Biochemist: Which surface does this 85-residue minibinder cover on the MsnO8 family LLM class oxidoreductase from Pseudomonas?

The target sequence is MAATVRMAQQVEAKGSKRFWVSEHHAAPATAGSSPEILMSRIASATRIIRVGSGGVLLPNYSSLKIAENYQLLEALFPERIDLGFGRAPGADRRTGIALNVEKGKSLPYSHKVADLLGFVTGNHAPGSSYEGMQAHPHTQSRPQPFVLGASGATAEI

The starting binder is GEEPDMASDVALQMNDPDDTVVILDSIDADVEDKITDEQISAVVDALFDQVKENGLKPGQSVTVTLVDGKVTPSEVSERSITRIR

Structural biologist: It covers the target's N-terminal helix and the strands around W20 and V147. The binder's first helix lies against that helix, while its second and fifth strands pair with those strands. All structures and effects here are computed predictions, with no binding measurements behind them.

Biochemist: Each variant builds on the incumbent, the best design so far. What does I23→A + S80→V do?

Structural biologist: It is predicted to be tolerated, without displacing the incumbent. Alanine in the second strand nearly loses target W20, while valine in the fifth keeps the backbone bond to target G149 and adds packing against A150 and S151. Loss and gain may cancel.

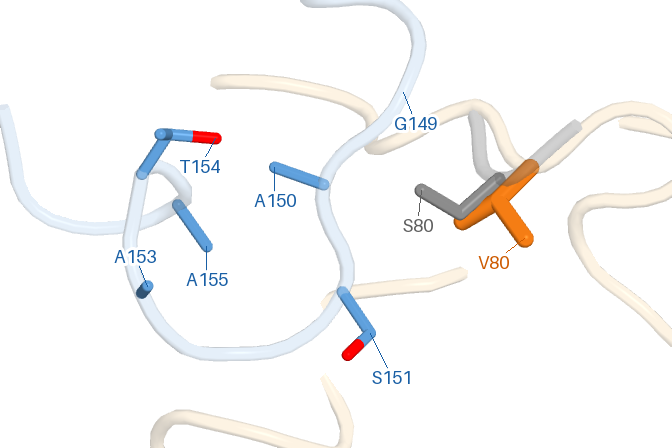
S80→V beside target G149, A150 and S151, with the old side chain gray, the new one orange and target residues blue. Throughout, dashed lines are the polar contacts of just the one model drawn; some don't hold up in repeat predictions, and the text doesn't count them.

Biochemist: And I35→M + I40→L?

Structural biologist: Predicted binding is essentially unchanged, so the incumbent stays. Loop position 35 bonds to target R6 through its backbone either way. In the helix, leucine meets target A3, R6, M7 and Q10 just as the similarly hydrophobic isoleucine does.

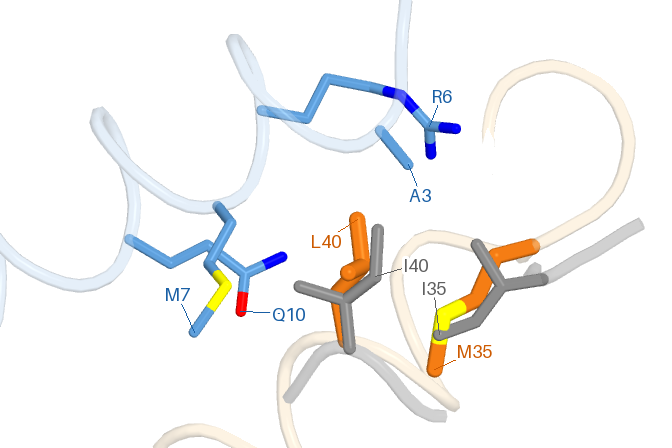
I35→M + I40→L near target A3, R6, M7 and Q10.

Biochemist: What about D28→Q + D45→A + I84→W?

Structural biologist: That is a poorer predicted binder. The helix loses its salt bridge to target K14, and loop residue 28 loosens against target A29. Tryptophan, near the binder's C terminus, trades target F85 and V147 for I157. Any of these could contribute.

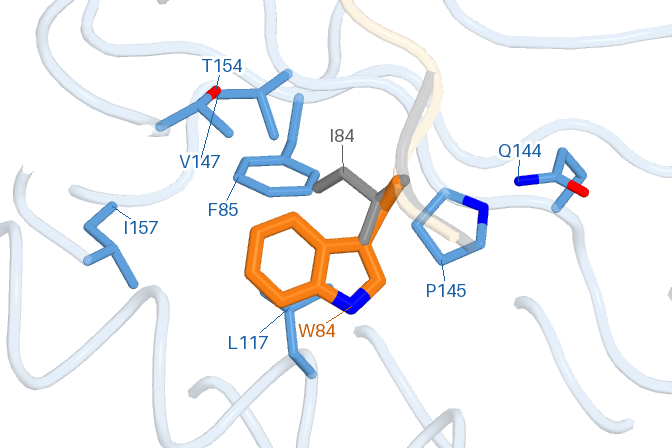
I84→W among target F85, L117, P145, V147 and I157.

Biochemist: How does L24→M + F48→L + R79→K fare?

Structural biologist: The modelled interaction gets weaker. Methionine preserves the strand's contacts, but the smaller helix residue 48 no longer reaches target S16, and loop residue 79 shifts from target L148 to G149. Binder E32 also loses its hydrogen bonds to target T4, so the cause is unresolved.

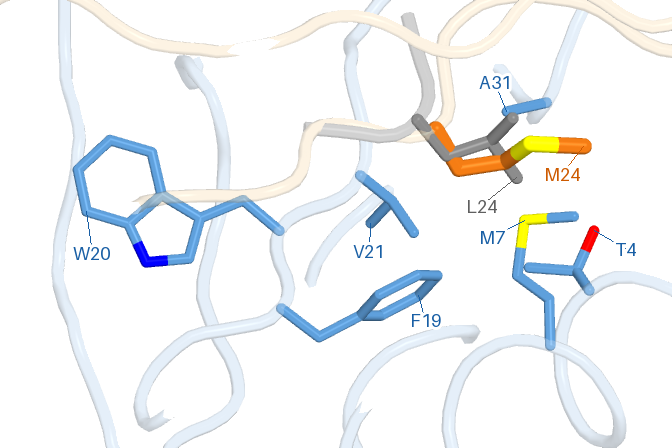
L24→M beside target T4, F19 and W20.

Biochemist: And D28→E + D37→R?

Structural biologist: The pair is expected to reduce affinity. Binder D37, in the helix, forms a salt bridge with target R6; arginine removes it and plausibly adds repulsion. Glutamate at 28 only grazes target A29, where aspartate packs.

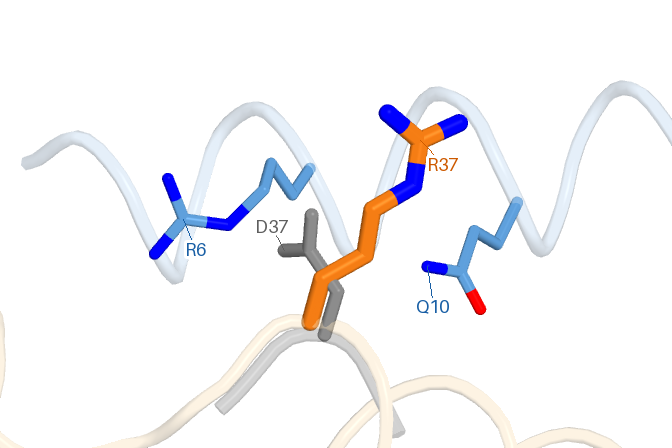
D37→R near target R6 and Q10.

Biochemist: What happens with T20→A + E32→F + D37→S?

Structural biologist: It is predicted to be severely damaging. Binder loop residue E32 hydrogen-bonds to the backbone of target M1 through T4, where an acid suits the exposed amides at a helix's start. Phenylalanine keeps only the packing. Serine gives up the salt bridge to target R6, and a new backbone bond from A20 to target R18 apparently cannot compensate.

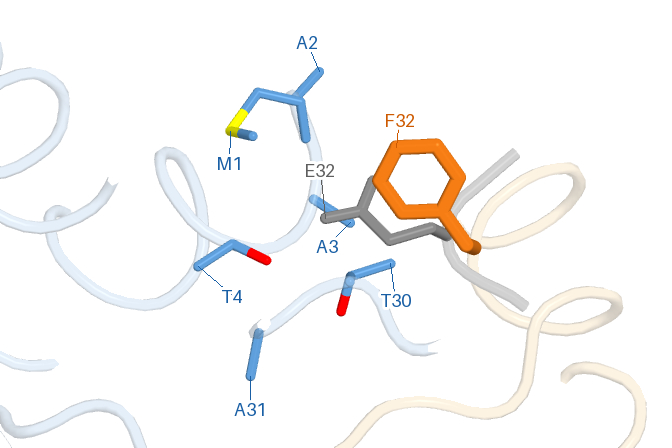
E32→F beside target M1, A2, A3 and T4.

Biochemist: And E32→D + L66→K?

Structural biologist: The predicted effect is negative. Aspartate still caps the target helix, but the shorter side chain loses the bonds to target T4. Lysine in the third strand gives up a marginal contact with target M7. Reach may matter at 32, though the lysine could also be responsible.

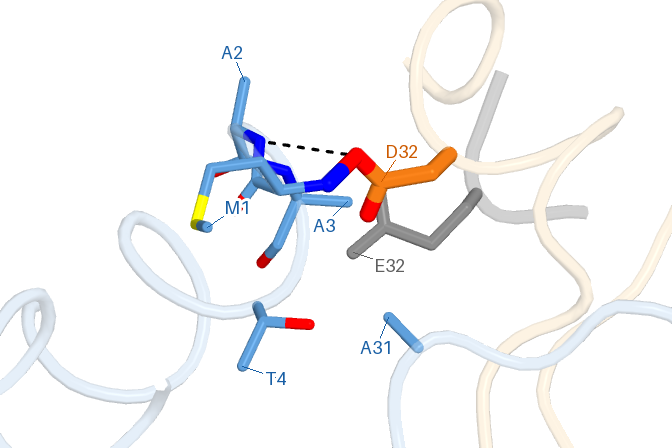
E32→D near target M1, A2, A3 and T4.

Biochemist: What about K52→E + I81→V + T82→V?

Structural biologist: This is a better predicted binder and becomes the incumbent. In the fifth strand, V81 adds target L148 to its contacts with W20 and F146. Binder V82 keeps its backbone bond and packs against target V147 instead of A155, perhaps suiting that nonpolar neighbour better than threonine. Helix position 52 has no lasting target contact either way, and no single mutation can take the credit.

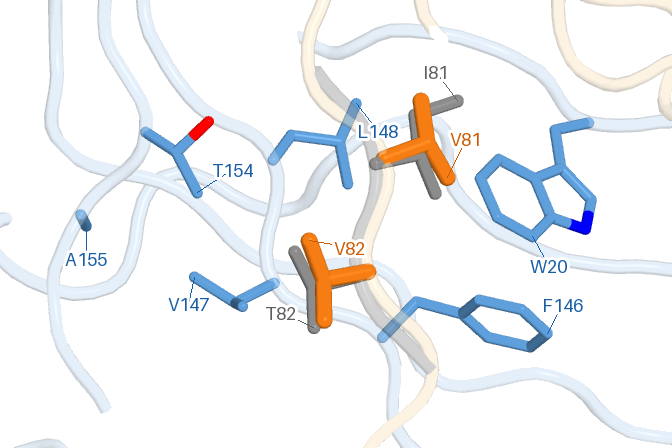
I81→V + T82→V against target W20, F146, V147 and L148.

Biochemist: How about V82→I + I84→S?

Structural biologist: Expected affinity falls. Binder I84 sits among target F85, L117, P145 and V147, a hydrophobic patch that small, polar serine largely vacates. Isoleucine at 82 touches target F146 but loses the backbone bond to V147.

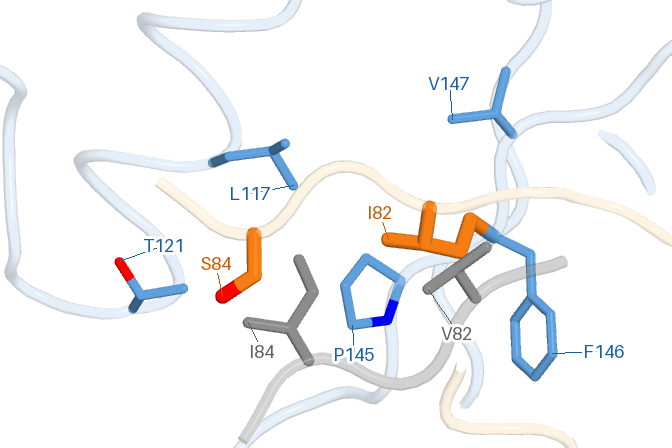
V82→I + I84→S near target L117, P145, F146 and V147, with the old binder laid onto the new pose.

Biochemist: And E78→K + V82→M + R83→G?

Structural biologist: Together they weaken the modelled interaction. Glycine removes the arginine's hydrogen bond to target Q144 and most of its packing, and may loosen the strand, despite relieving a like-charge approach to target R18. Methionine keeps the backbone bond to target V147 but not the packing. Neither residue at 78 steadily engages the target.

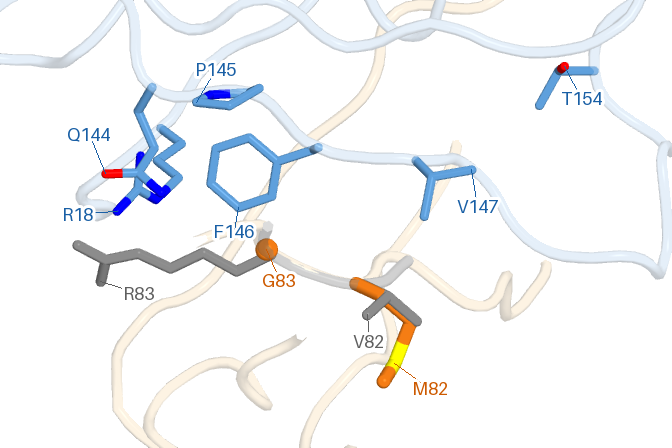
V82→M + R83→G beside target R18, Q144, F146 and V147.

Biochemist: What does L24→I + E32→K + R83→L give?

Structural biologist: A far poorer predicted binder. Its placement is too uncertain to describe new contacts. In the incumbent, these positions engage target F19, the helix start and Q144, respectively. Lysine should suit a helix's N terminus badly, but that is only an inference.

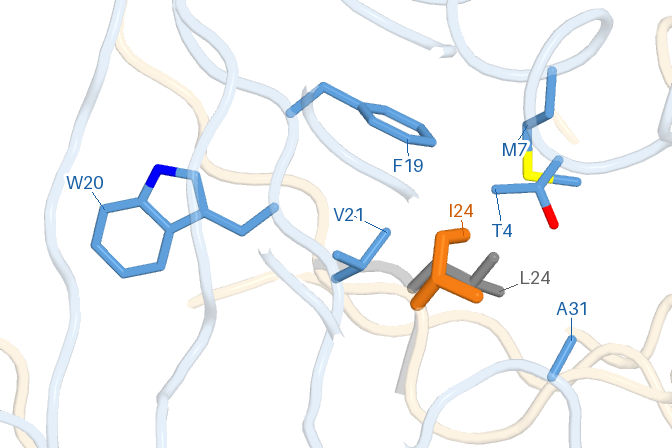
L24→I with target T4, F19 and W20.

Biochemist: And D19→E + V81→I?

Structural biologist: The predicted effect is positive, and both are carried forward. Loop residue E19 keeps the salt bridges to target K17 and R18, with packing now against K17 rather than R18; its extra length may suit that basic pair. Restored I81 meets the same target residues as valine, and binder P17 gains contact with target F146.

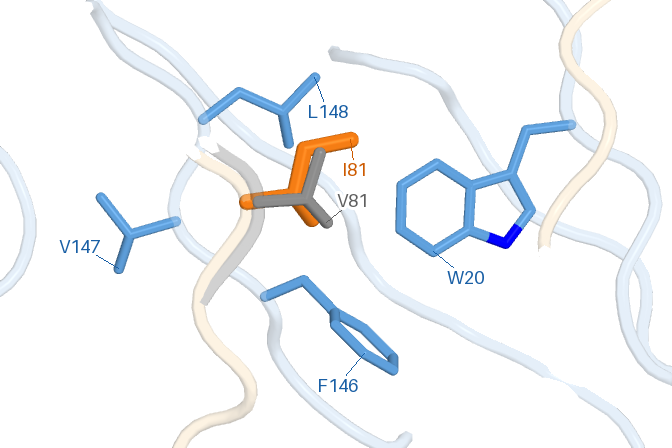
V81→I against target W20, F146 and L148.

Biochemist: What about E19→Y + I84→Q?

Structural biologist: The modelled interaction gets much weaker. Tyrosine abandons the salt bridges to target K17 and R18. Glutamine retains the backbone bonds at 84, but loses target F85 and puts a polar amide in a hydrophobic patch. Both changes could be costly.

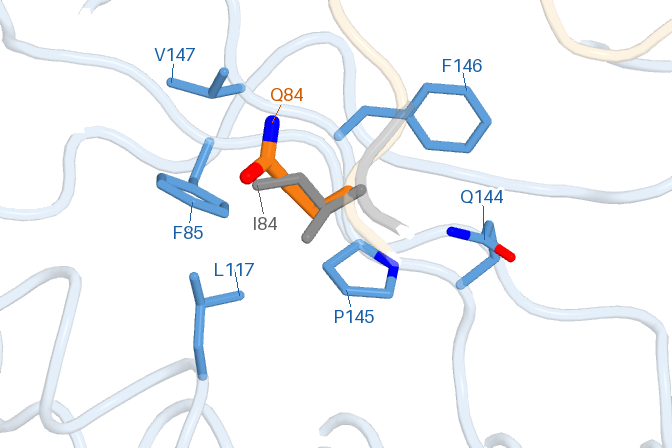
I84→Q among target F85, L117, P145 and V147.

Biochemist: And M6→Q + V22→D + I23→V?

Structural biologist: That set is expected to reduce affinity sharply. Binder V22 packs against target V11 and F19. Aspartate keeps the strand pairing and bonds to target S16, but loses that packing and probably pays for burying a charge. Valine at 23 still meets target W20, while position 6 makes no stable contact before or after.

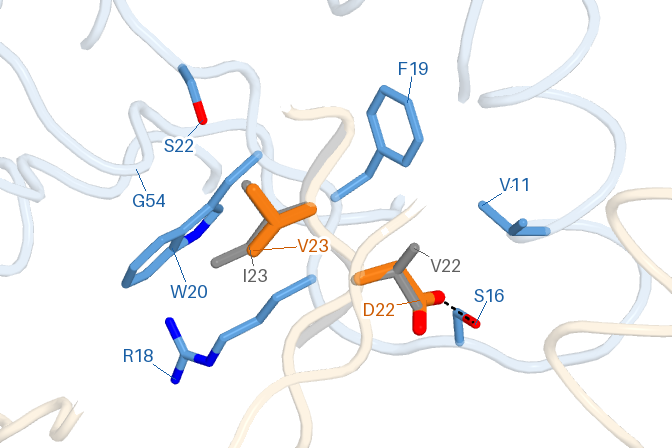
V22→D + I23→V near target V11, S16, F19 and W20.

Biochemist: How does Q13→D + D28→N fare?

Structural biologist: It is predicted to be advantageous and becomes the incumbent. Both sit in loops: neutral N28 firms up a glancing contact with target A29, and position 13, previously clear of the target, now brushes F146. Binder I27 also gains packing against target A3 and T4, so the benefit may be partly indirect.

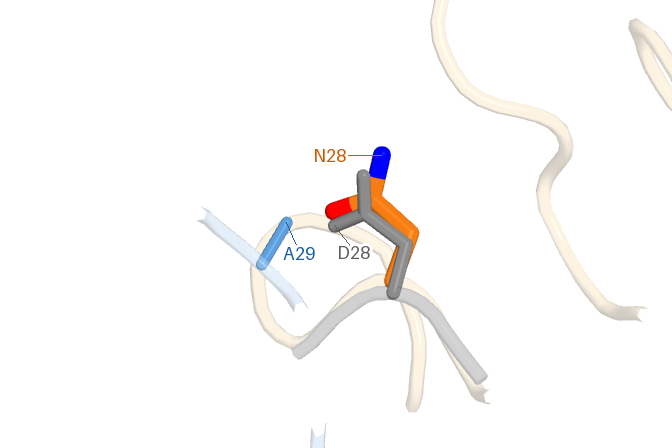
D28→N beside target A29.

Biochemist: And S26→E + S41→Q?

Structural biologist: The predicted effect is strongly negative. Strand position 26 still only skims target T30, and glutamine in the helix adds packing against target Q10. Binder I27 loses target A3 and T4, but the contacts do not clearly explain so large a drop.

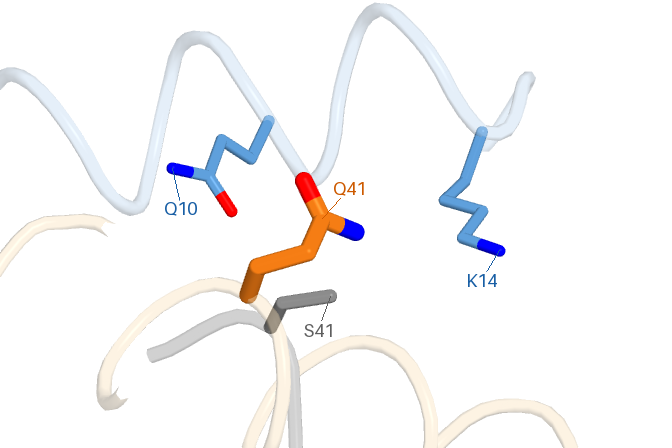
S41→Q near target Q10 and K14.

Biochemist: What about G59→H + V82→A?

Structural biologist: Predicted binding is far weaker. Histidine loses the backbone bond from binder G59 to target S151, perhaps because that loop needs glycine's flexibility. Alanine preserves the pairing with target V147, though it generally favors strands less than valine does.

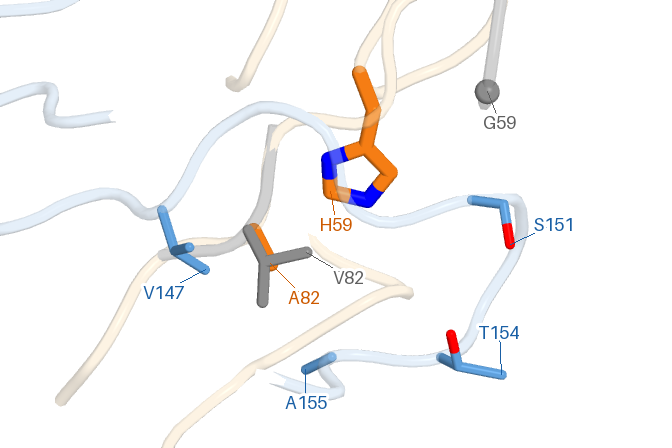
G59→H + V82→A near target V147, S151, T154 and A155.

Biochemist: And S8→V + I81→V?

Structural biologist: The predicted effect is neutral, and the incumbent stays. Valine in the first strand packs more closely against target M7 than serine does, while either residue at 81 covers target W20 and F146.

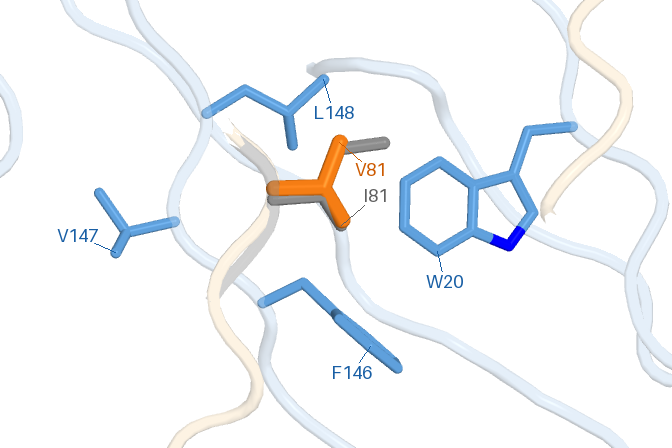
I81→V beside target W20, F146 and L148.

Biochemist: Which design comes out best overall?

Structural biologist: The one carrying Q13→D + D19→E + D28→N + K52→E + T82→V. It is a far better predicted binder than the start, with a confidently modelled interface.

Its sequence is GEEPDMASDVALDMNDPDETVVILDSINADVEDKITDEQISAVVDALFDQVEENGLKPGQSVTVTLVDGKVTPSEVSERSIVRIR

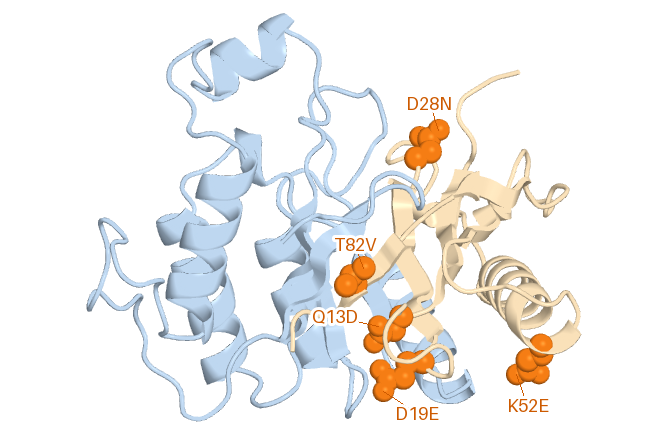
The final complex, with the target pale blue, the binder pale orange and side chains that differ from the start as orange spheres.

Biochemist: So what does this target want from a binder?

Structural biologist: The predictions favor backbone pairing along target R18 to S22 and P145 to G149, supported by hydrophobic side chains. That means binder V22 against target V11 and F19, isoleucine or valine at 81 against target W20 and F146, valine at 82, and I84 in the patch around target L117. Isoleucine or leucine serves at binder position 40.

Around that core, they favor acids: binder E19 for target K17 and R18, D37 for target R6, D45 for target K14, and E32 at the start of the target helix. They also favor keeping binder S26, N28, S41 and G59.

They disfavor removing or reversing those charges, putting polar residues at 22 or 84, and placing tryptophan at 84. Because the mutations come in groups, each single-position preference remains an inference.